User: A lone phenylalanine sits among the strand residues of this binding site, on an ACT domain-containing protein from unclassified Candidatus Peregrinibacteria.

The target sequence is: MATDIYTNELLDKQHSLRYIMILAKNVVGILNRIASLMRRKRYNMEEVSVSFDNNNRAHILLAVDGRLIDVQHLINLFMKLHDVFEAYDATFQNEKLYNAFYVLEKNEKSFKEYPKDTVRIVKVNGSYKGIFMVPLEETTEFLKFLRSRGSDYEHRLLSLI

The starting design, a 67-residue minibinder, is: DDNTRIFVTFRFEPGYIKVDILIMTDDSVKIKTFYFDIDPDDDYDLDVDQYSEDDRLRPSVTIRKRN

Modelled complex:
Amino acid sequence: MATDIYTNELLDKQHSLRYIMILAKNVVGILNRIASLMRRKRYNMEEVSVSFDNNNRAHILLAVDGRLIDVQHLINLFMKLHDVFEAYDATFQNEKLYNAFYVLEKNEKSFKEYPKDTVRIVKVNGSYKGIFMVPLEETTEFLKFLRSRGSDYEHRLLSLI
Amino acid sequence: DDNTRIFVTFRFEPGYIKVDILIMTDDSVKIKTFYFDIDPDDDYDLDVDQYSEDDRLRPSVTIRKRN
Repeated sequence: MATDIYTNELLDKQHSLRYIMILAKNVVGILNRIASLMRRKRYNMEEVSVSFDNNNRAHILLAVDGRLIDVQHLINLFMKLHDVFEAYDATFQNEKLYNAFYVLEKNEKSFKEYPKDTVRIVKVNGSYKGIFMVPLEETTEFLKFLRSRGSDYEHRLLSLI
Repeated sequence: DDNTRIFVTFRFEPGYIKVDILIMTDDSVKIKTFYFDIDPDDDYDLDVDQYSEDDRLRPSVTIRKRN
């Protein structure tokens, strides 16, 4: 039997993702300027994760499809925006970058069958939600596992920088 | 709490924006999810901030249709 077409497309997309870290001053409208630039270029933002550090800086982590977008050109455009301190391709230098996976299981012991340890397990309505912090470079393999197991999951891009 | 971190994540889908607010402390994780319906023909402004209220760190997330 041929491999599930949907799963193959999901894994190909994940493999094609590039991650841009933008360090910017925390001012009103900074995210809008980034979003407006993406709209003018007709570039899709796959996911955006925003957090803040102790120096009043916004950490904006942007996931894009590297098959469709010239990442270095886009980074150069971001560097021209007012209040942007730094923008770089974080795809291959991502030590503090993760996907947080939330996986639902009926049995708490099922999480022991996973190739990574949960960082937290929370009881939800008679089921259990396991939270995994998966490094960006390990995300494709973890997705393969989840798909092969048929796990009920969601995930979110995070920066712990 | 000095160890509180707030993360706001946006996922963009054809008819909506999915927003997750994750608040992490040393001993807890709180997740709130919002869905904001959008018209693909319209533009939207996004704004994210954090502020201190009653000695607790709070998120501020705004999505507005751009006129």

How do the two fit together?

Model: All structures and binding effects here are computed, not measured. The binder's first strand pairs with the target strand leading up to that phenylalanine, Phe52. Its fourth strand lies against Phe52 and the target helix bearing Leu31 and Asn32, while its middle strands reach target Tyr102, Ile131 and Arg156. Each trial compares a binder mutation with the reference, meaning the best design so far.

User: What is the expected binding outcome of F7W, in the first strand?

Model: Probably improved binding, by the prediction, so this becomes the reference. Like Phe7, binder Trp7 rests against target Ser51, Leu158 and Leu160, but a hydrogen bond to the backbone of target Ser159 replaces the packing there. Tryptophan offers both an aromatic surface and a ring NH donor, which may explain the gain. Elsewhere, binder Thr25 and Val29 pick up target Arg120, while binder Leu22 leaves target Tyr102.

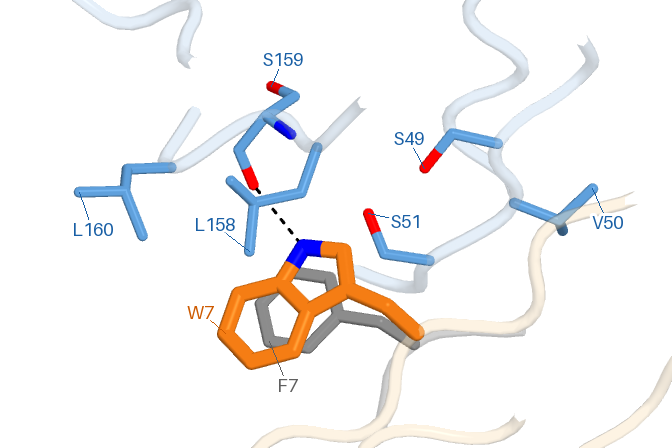
F7W is shown with the old side chain in gray, the new one in orange, and target residues including Ser51, Leu158, Ser159 and Leu160 in blue. Dashes in these pictures mark polar contacts in a single prediction; the description keeps to bonds found in a majority of the models.

User: Would V29I, in the third strand, be expected to raise or lower binding?

Model: Neither; it likely leaves binding unchanged, and Val29 stays. Binder Val29 touches target Arg120 and Ile131, whereas isoleucine keeps only Ile131. Binder Thr25 loses its bond to Arg120 as binder Leu22 settles against target Tyr102 and Leu158, so the changes may cancel.

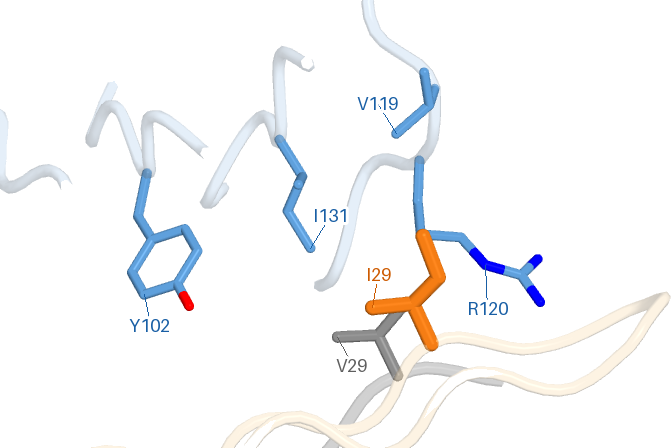
V29I is shown with target Tyr102, Val119, Arg120 and Ile131.

User: Does L46I, in the fourth strand, represent an improvement?

Model: No; predicted binding is neither better nor worse, so Leu46 remains. Either isomer sits against target Leu31 and bonds through its backbone to target Asn32, suggesting that both suit this hydrophobic spot. Binder Arg66 loses a hydrogen bond to target Ser36 at no evident cost.

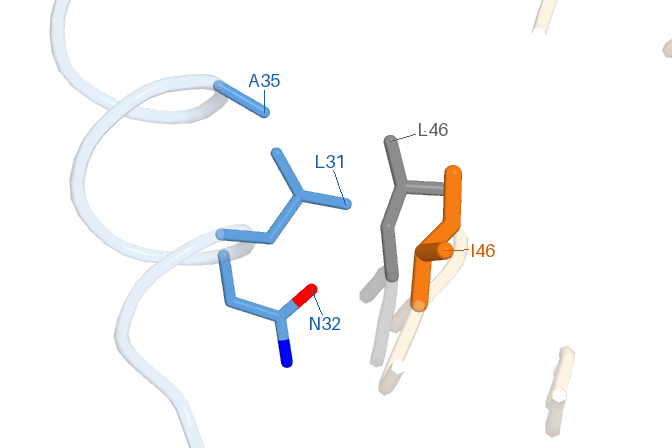
L46I is shown with target Leu31, Asn32 and Ala35.

User: Is complex formation favoured or disfavoured by the loop mutation P40D?

Model: Neither, as modelled, and the reference stands. Neither proline nor aspartate makes lasting contact with the target here. Nearby, binder Tyr44 takes over from Asp43 in leaning on target Arg39.

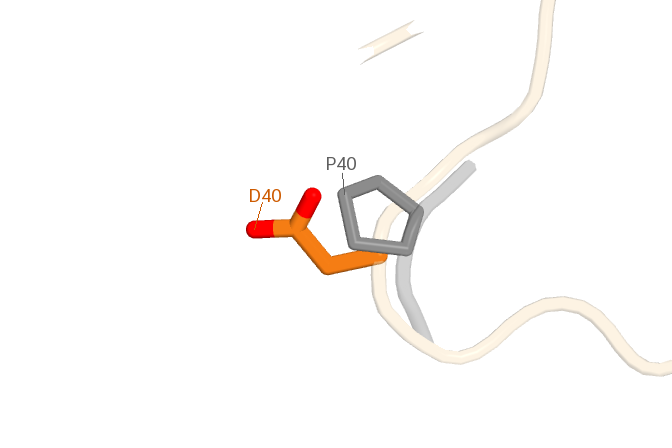
P40D is shown with no target residue close enough to draw.

User: Is Y44H, in the fourth strand, expected to make the design bind more tightly than the reference?

Model: No, it is predicted to bind less tightly, so Tyr44 stays. The tyrosine only grazes target Asn32, while the histidine makes a backbone hydrogen bond to target Arg39. However, binder Thr9 loses its packing against target Glu47, and binder Asp49 its bond to target Asn26. Those distant losses may contribute, since the local contacts don't explain the drop.

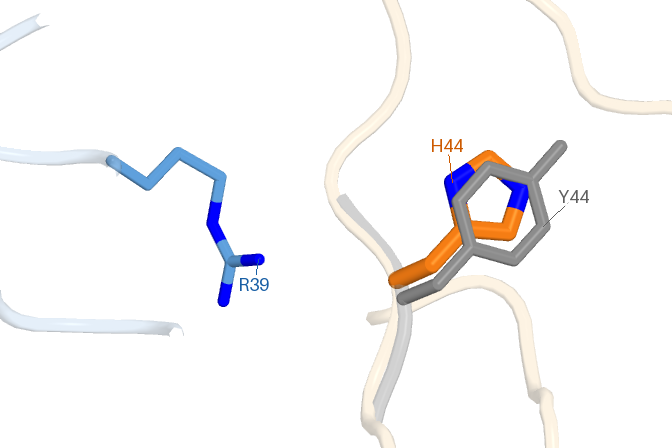
Y44H is shown with target Arg39.

User: Is V48A, further along that strand, favourable or unfavourable for binding?

Model: Favourable, by the prediction, and it joins F7W in the reference. Binder Val48 touches target Val50 and Phe52, whereas alanine reaches only Val50. Binder Phe10 also stops packing against the target's own Val48. Lost contacts don't account for a gain, though a smaller side chain might let the strand sit more comfortably.

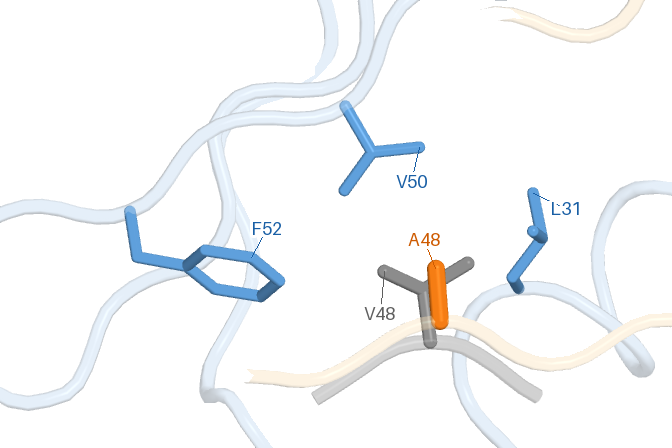
V48A is shown with target Leu31, Val50 and Phe52.

User: With binder Ala48 in place, what is the expected outcome of L46I?

Model: Probably unchanged binding again, and Leu46 is kept. Isoleucine retains contact with target Leu31 and Asn32 and adds target Ala35, but gives up the bond to Asn32's backbone. Binder Asp49 and Arg66 also lose hydrogen bonds, perhaps offsetting the extra packing.

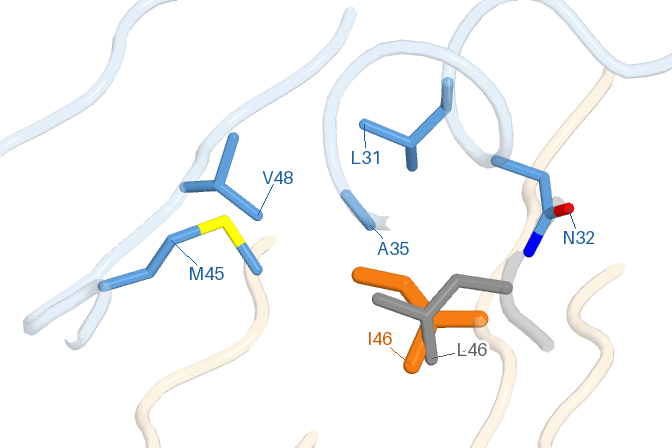
L46I is shown with target Leu31, Asn32, Ala35, Met45 and Val48.

User: Would R11Q, in the first strand, be expected to raise or lower binding?

Model: Most likely neither, so Arg11 stays. Binder Arg11 forms a salt bridge with target Glu47 and hydrogen bonds with target His155, but lies near the positive target Arg156. Glutamine bonds to Glu47 and the His155 backbone without carrying a charge, so it may shed attraction and repulsion together.

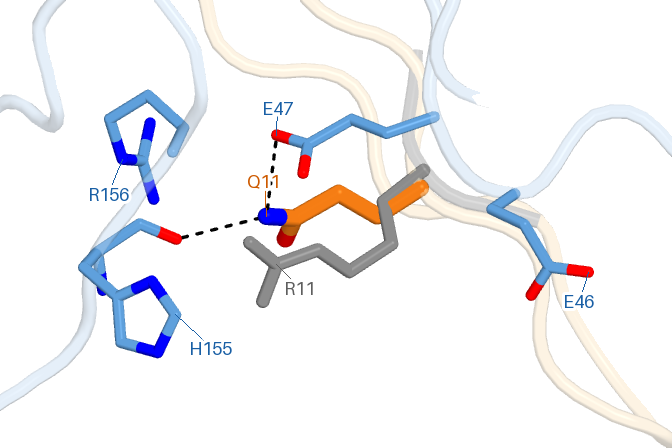
R11Q is shown with target Glu46, Glu47, His155 and Arg156.

User: Is I17T, in the second strand, an improvement?

Model: No; computed binding is about the same, and the mutation is not kept. Neither side chain steadily touches the target, which is probably why the added polarity matters little. Elsewhere, binder Leu46 gains contact with target Ala35.

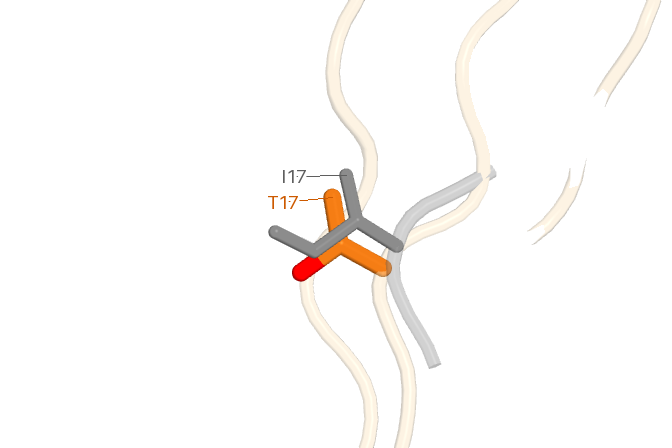
I17T is shown with no target residue near enough to include.

User: Is complex formation favoured or disfavoured by F10V, in the first strand?

Model: Strongly disfavoured, according to the prediction, so Phe10 stays. Both residues pair with the backbone of target Val48, but only phenylalanine reaches target Leu31. Valine probably leaves a hydrophobic gap between the target's strand and helix. Binder Thr9, Ile31 and Arg66 also lose contacts, and new ones from binder Asp47 to target Gly29 and Leu31 don't make up the difference.

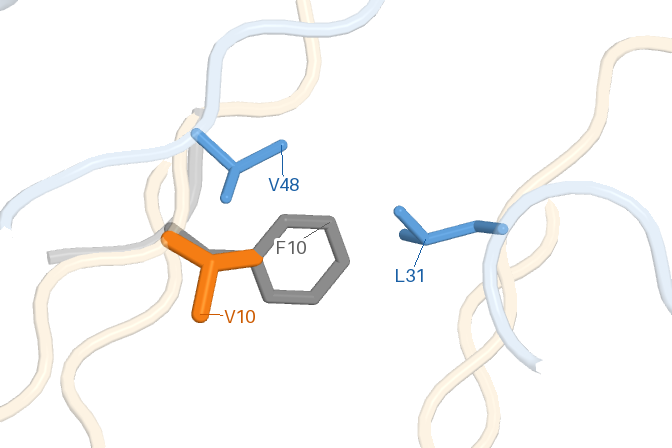
F10V is shown with target Leu31 and Val48.

User: Is the D49N variant, changed in the fourth strand, expected to bind more tightly than the reference?

Model: Yes, it is predicted to, and D49N is carried forward with F7W and V48A. Binder Asn49 keeps aspartate's hydrogen bond to target Asn26 and adds one to the backbone of target Val27. An amide can donate a hydrogen bond where a carboxylate cannot, which plausibly suits this target loop. Binder Asp47 also engages target Gly29, although binder Asp45 and Arg66 lose hydrogen bonds.

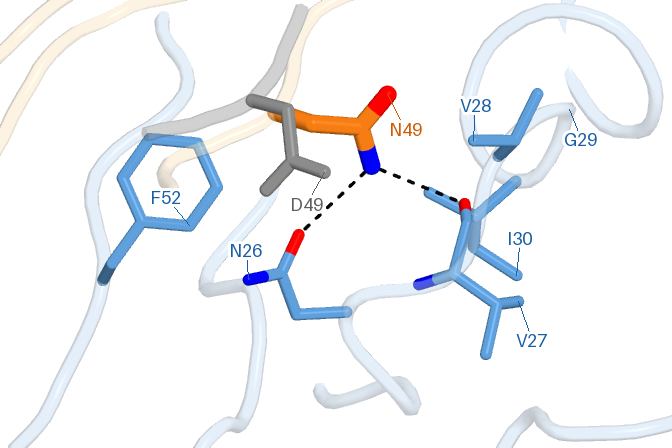
D49N is shown with target residues including Asn26, Val27, Gly29 and Phe52.

User: What outcome is expected from D20T, in the second strand?

Model: Probably unchanged binding, leaving Asp20 in place. The aspartate forms a salt bridge with target Arg156 but sits near the negative target Glu154. Threonine still lies against Arg156 and hydrogen bonds to it, so relief from repulsion may balance the lost bridge.

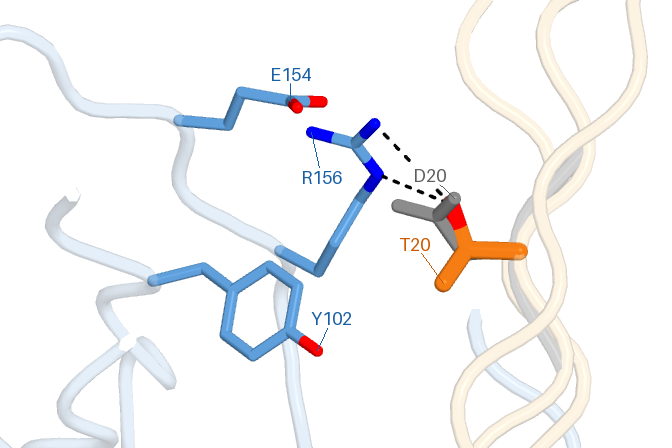
D20T is shown with target Tyr102, Glu154 and Arg156.

User: Is the loop mutation D26P predicted to raise or lower binding?

Model: Neither; modelled binding holds level, and the reference is unchanged. Aspartate and proline both bond to target Arg120 through the backbone, so the side chain seems to matter little.

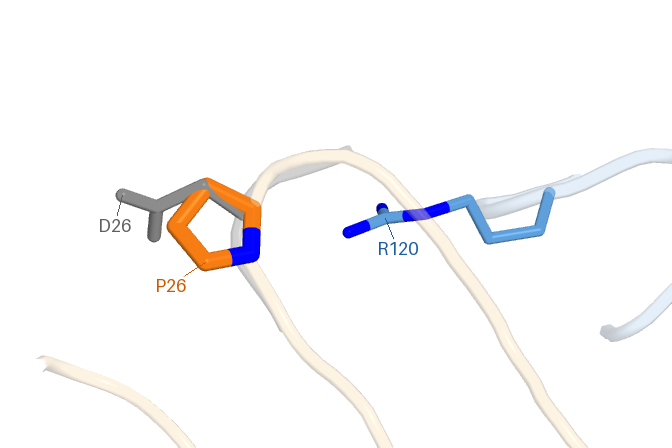
D26P is shown with target Arg120.

User: Back in the first strand, is R11L expected to improve binding?

Model: No; it is predicted to be neither better nor worse, and Arg11 remains. Leucine trades the salt bridge to target Glu47 and the bonds to target His155 for packing against target Glu47 and Arg156, presumably along their carbon stems. Together with the glutamine trial, this suggests that the position needs no positive charge.

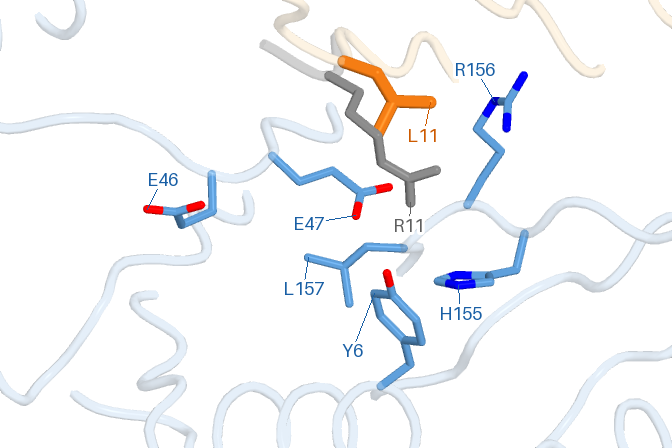
R11L is shown with target residues including Glu47, His155 and Arg156.

User: Does the loop mutation T25S favour or disfavour the complex?

Model: Neither; formation is predicted to be unaffected, and Thr25 stays. Serine keeps the backbone hydrogen bond to target Arg120, which apparently doesn't need threonine's methyl group. Binder Arg5 gains contacts with target Ser51 and Leu160 without evident benefit.

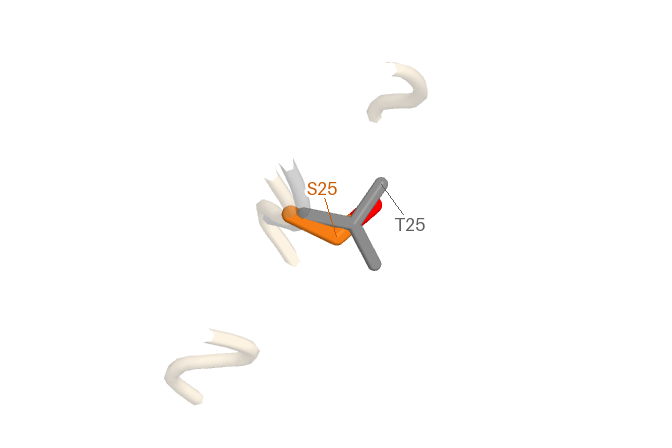
T25S is shown with no target residue close enough to draw.

User: Is G15K, in another loop, predicted to give tighter binding than the reference?

Model: No, the expected binding is about as tight, so Gly15 is retained. Neither glycine nor lysine holds a contact with the target. Elsewhere, binder Met24 and Val29 gain packing against target Arg120 and Val122 respectively, while binder Asp20 loses its salt bridge to target Arg156.

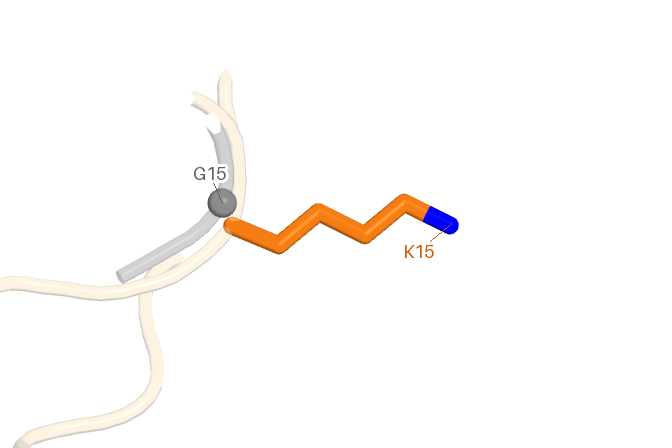
G15K is shown with no target residue near enough to include.

User: Which design comes out best overall?

Model: The one combining F7W, V48A and D49N. It is predicted to bind far better than the starting design, with a confidently modelled interface.

Its sequence is: DDNTRIWVTFRFEPGYIKVDILIMTDDSVKIKTFYFDIDPDDDYDLDANQYSEDDRLRPSVTIRKRN

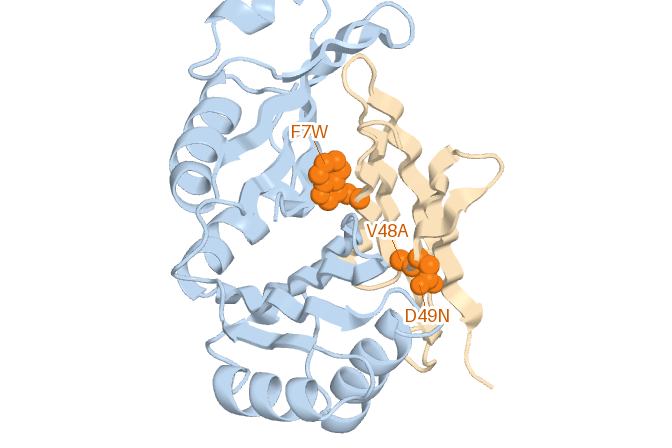
The final complex is shown with the target in pale blue, the binder in pale orange, and the side chains changed by F7W, V48A and D49N as orange spheres.

User: What does this target want from a binder?

Model: The predictions favour a first strand that pairs with the backbone of target Glu46, Val48 and Val50 and carries large aromatic side chains. Binder Phe10 reaches target Leu31, and binder Trp7 combines packing against target Leu158 and Leu160 with a hydrogen bond to the backbone between them.

In the binder's fourth strand, they favour tyrosine over histidine at 44, a small alanine over valine at 48, and an amide over an acid at 49, facing target Asn26 and Val27. Leucine and isoleucine serve equally at 46.

There is more latitude at binder positions 11 and 20, where the uncharged replacements do about as well as the salt bridges, and at the tested loop positions, which touch the target through backbone or make no lasting contact. The changes to avoid, by these predictions, are histidine at 44 and, above all, shrinking binder Phe10 to a side chain like valine that falls short of target Leu31.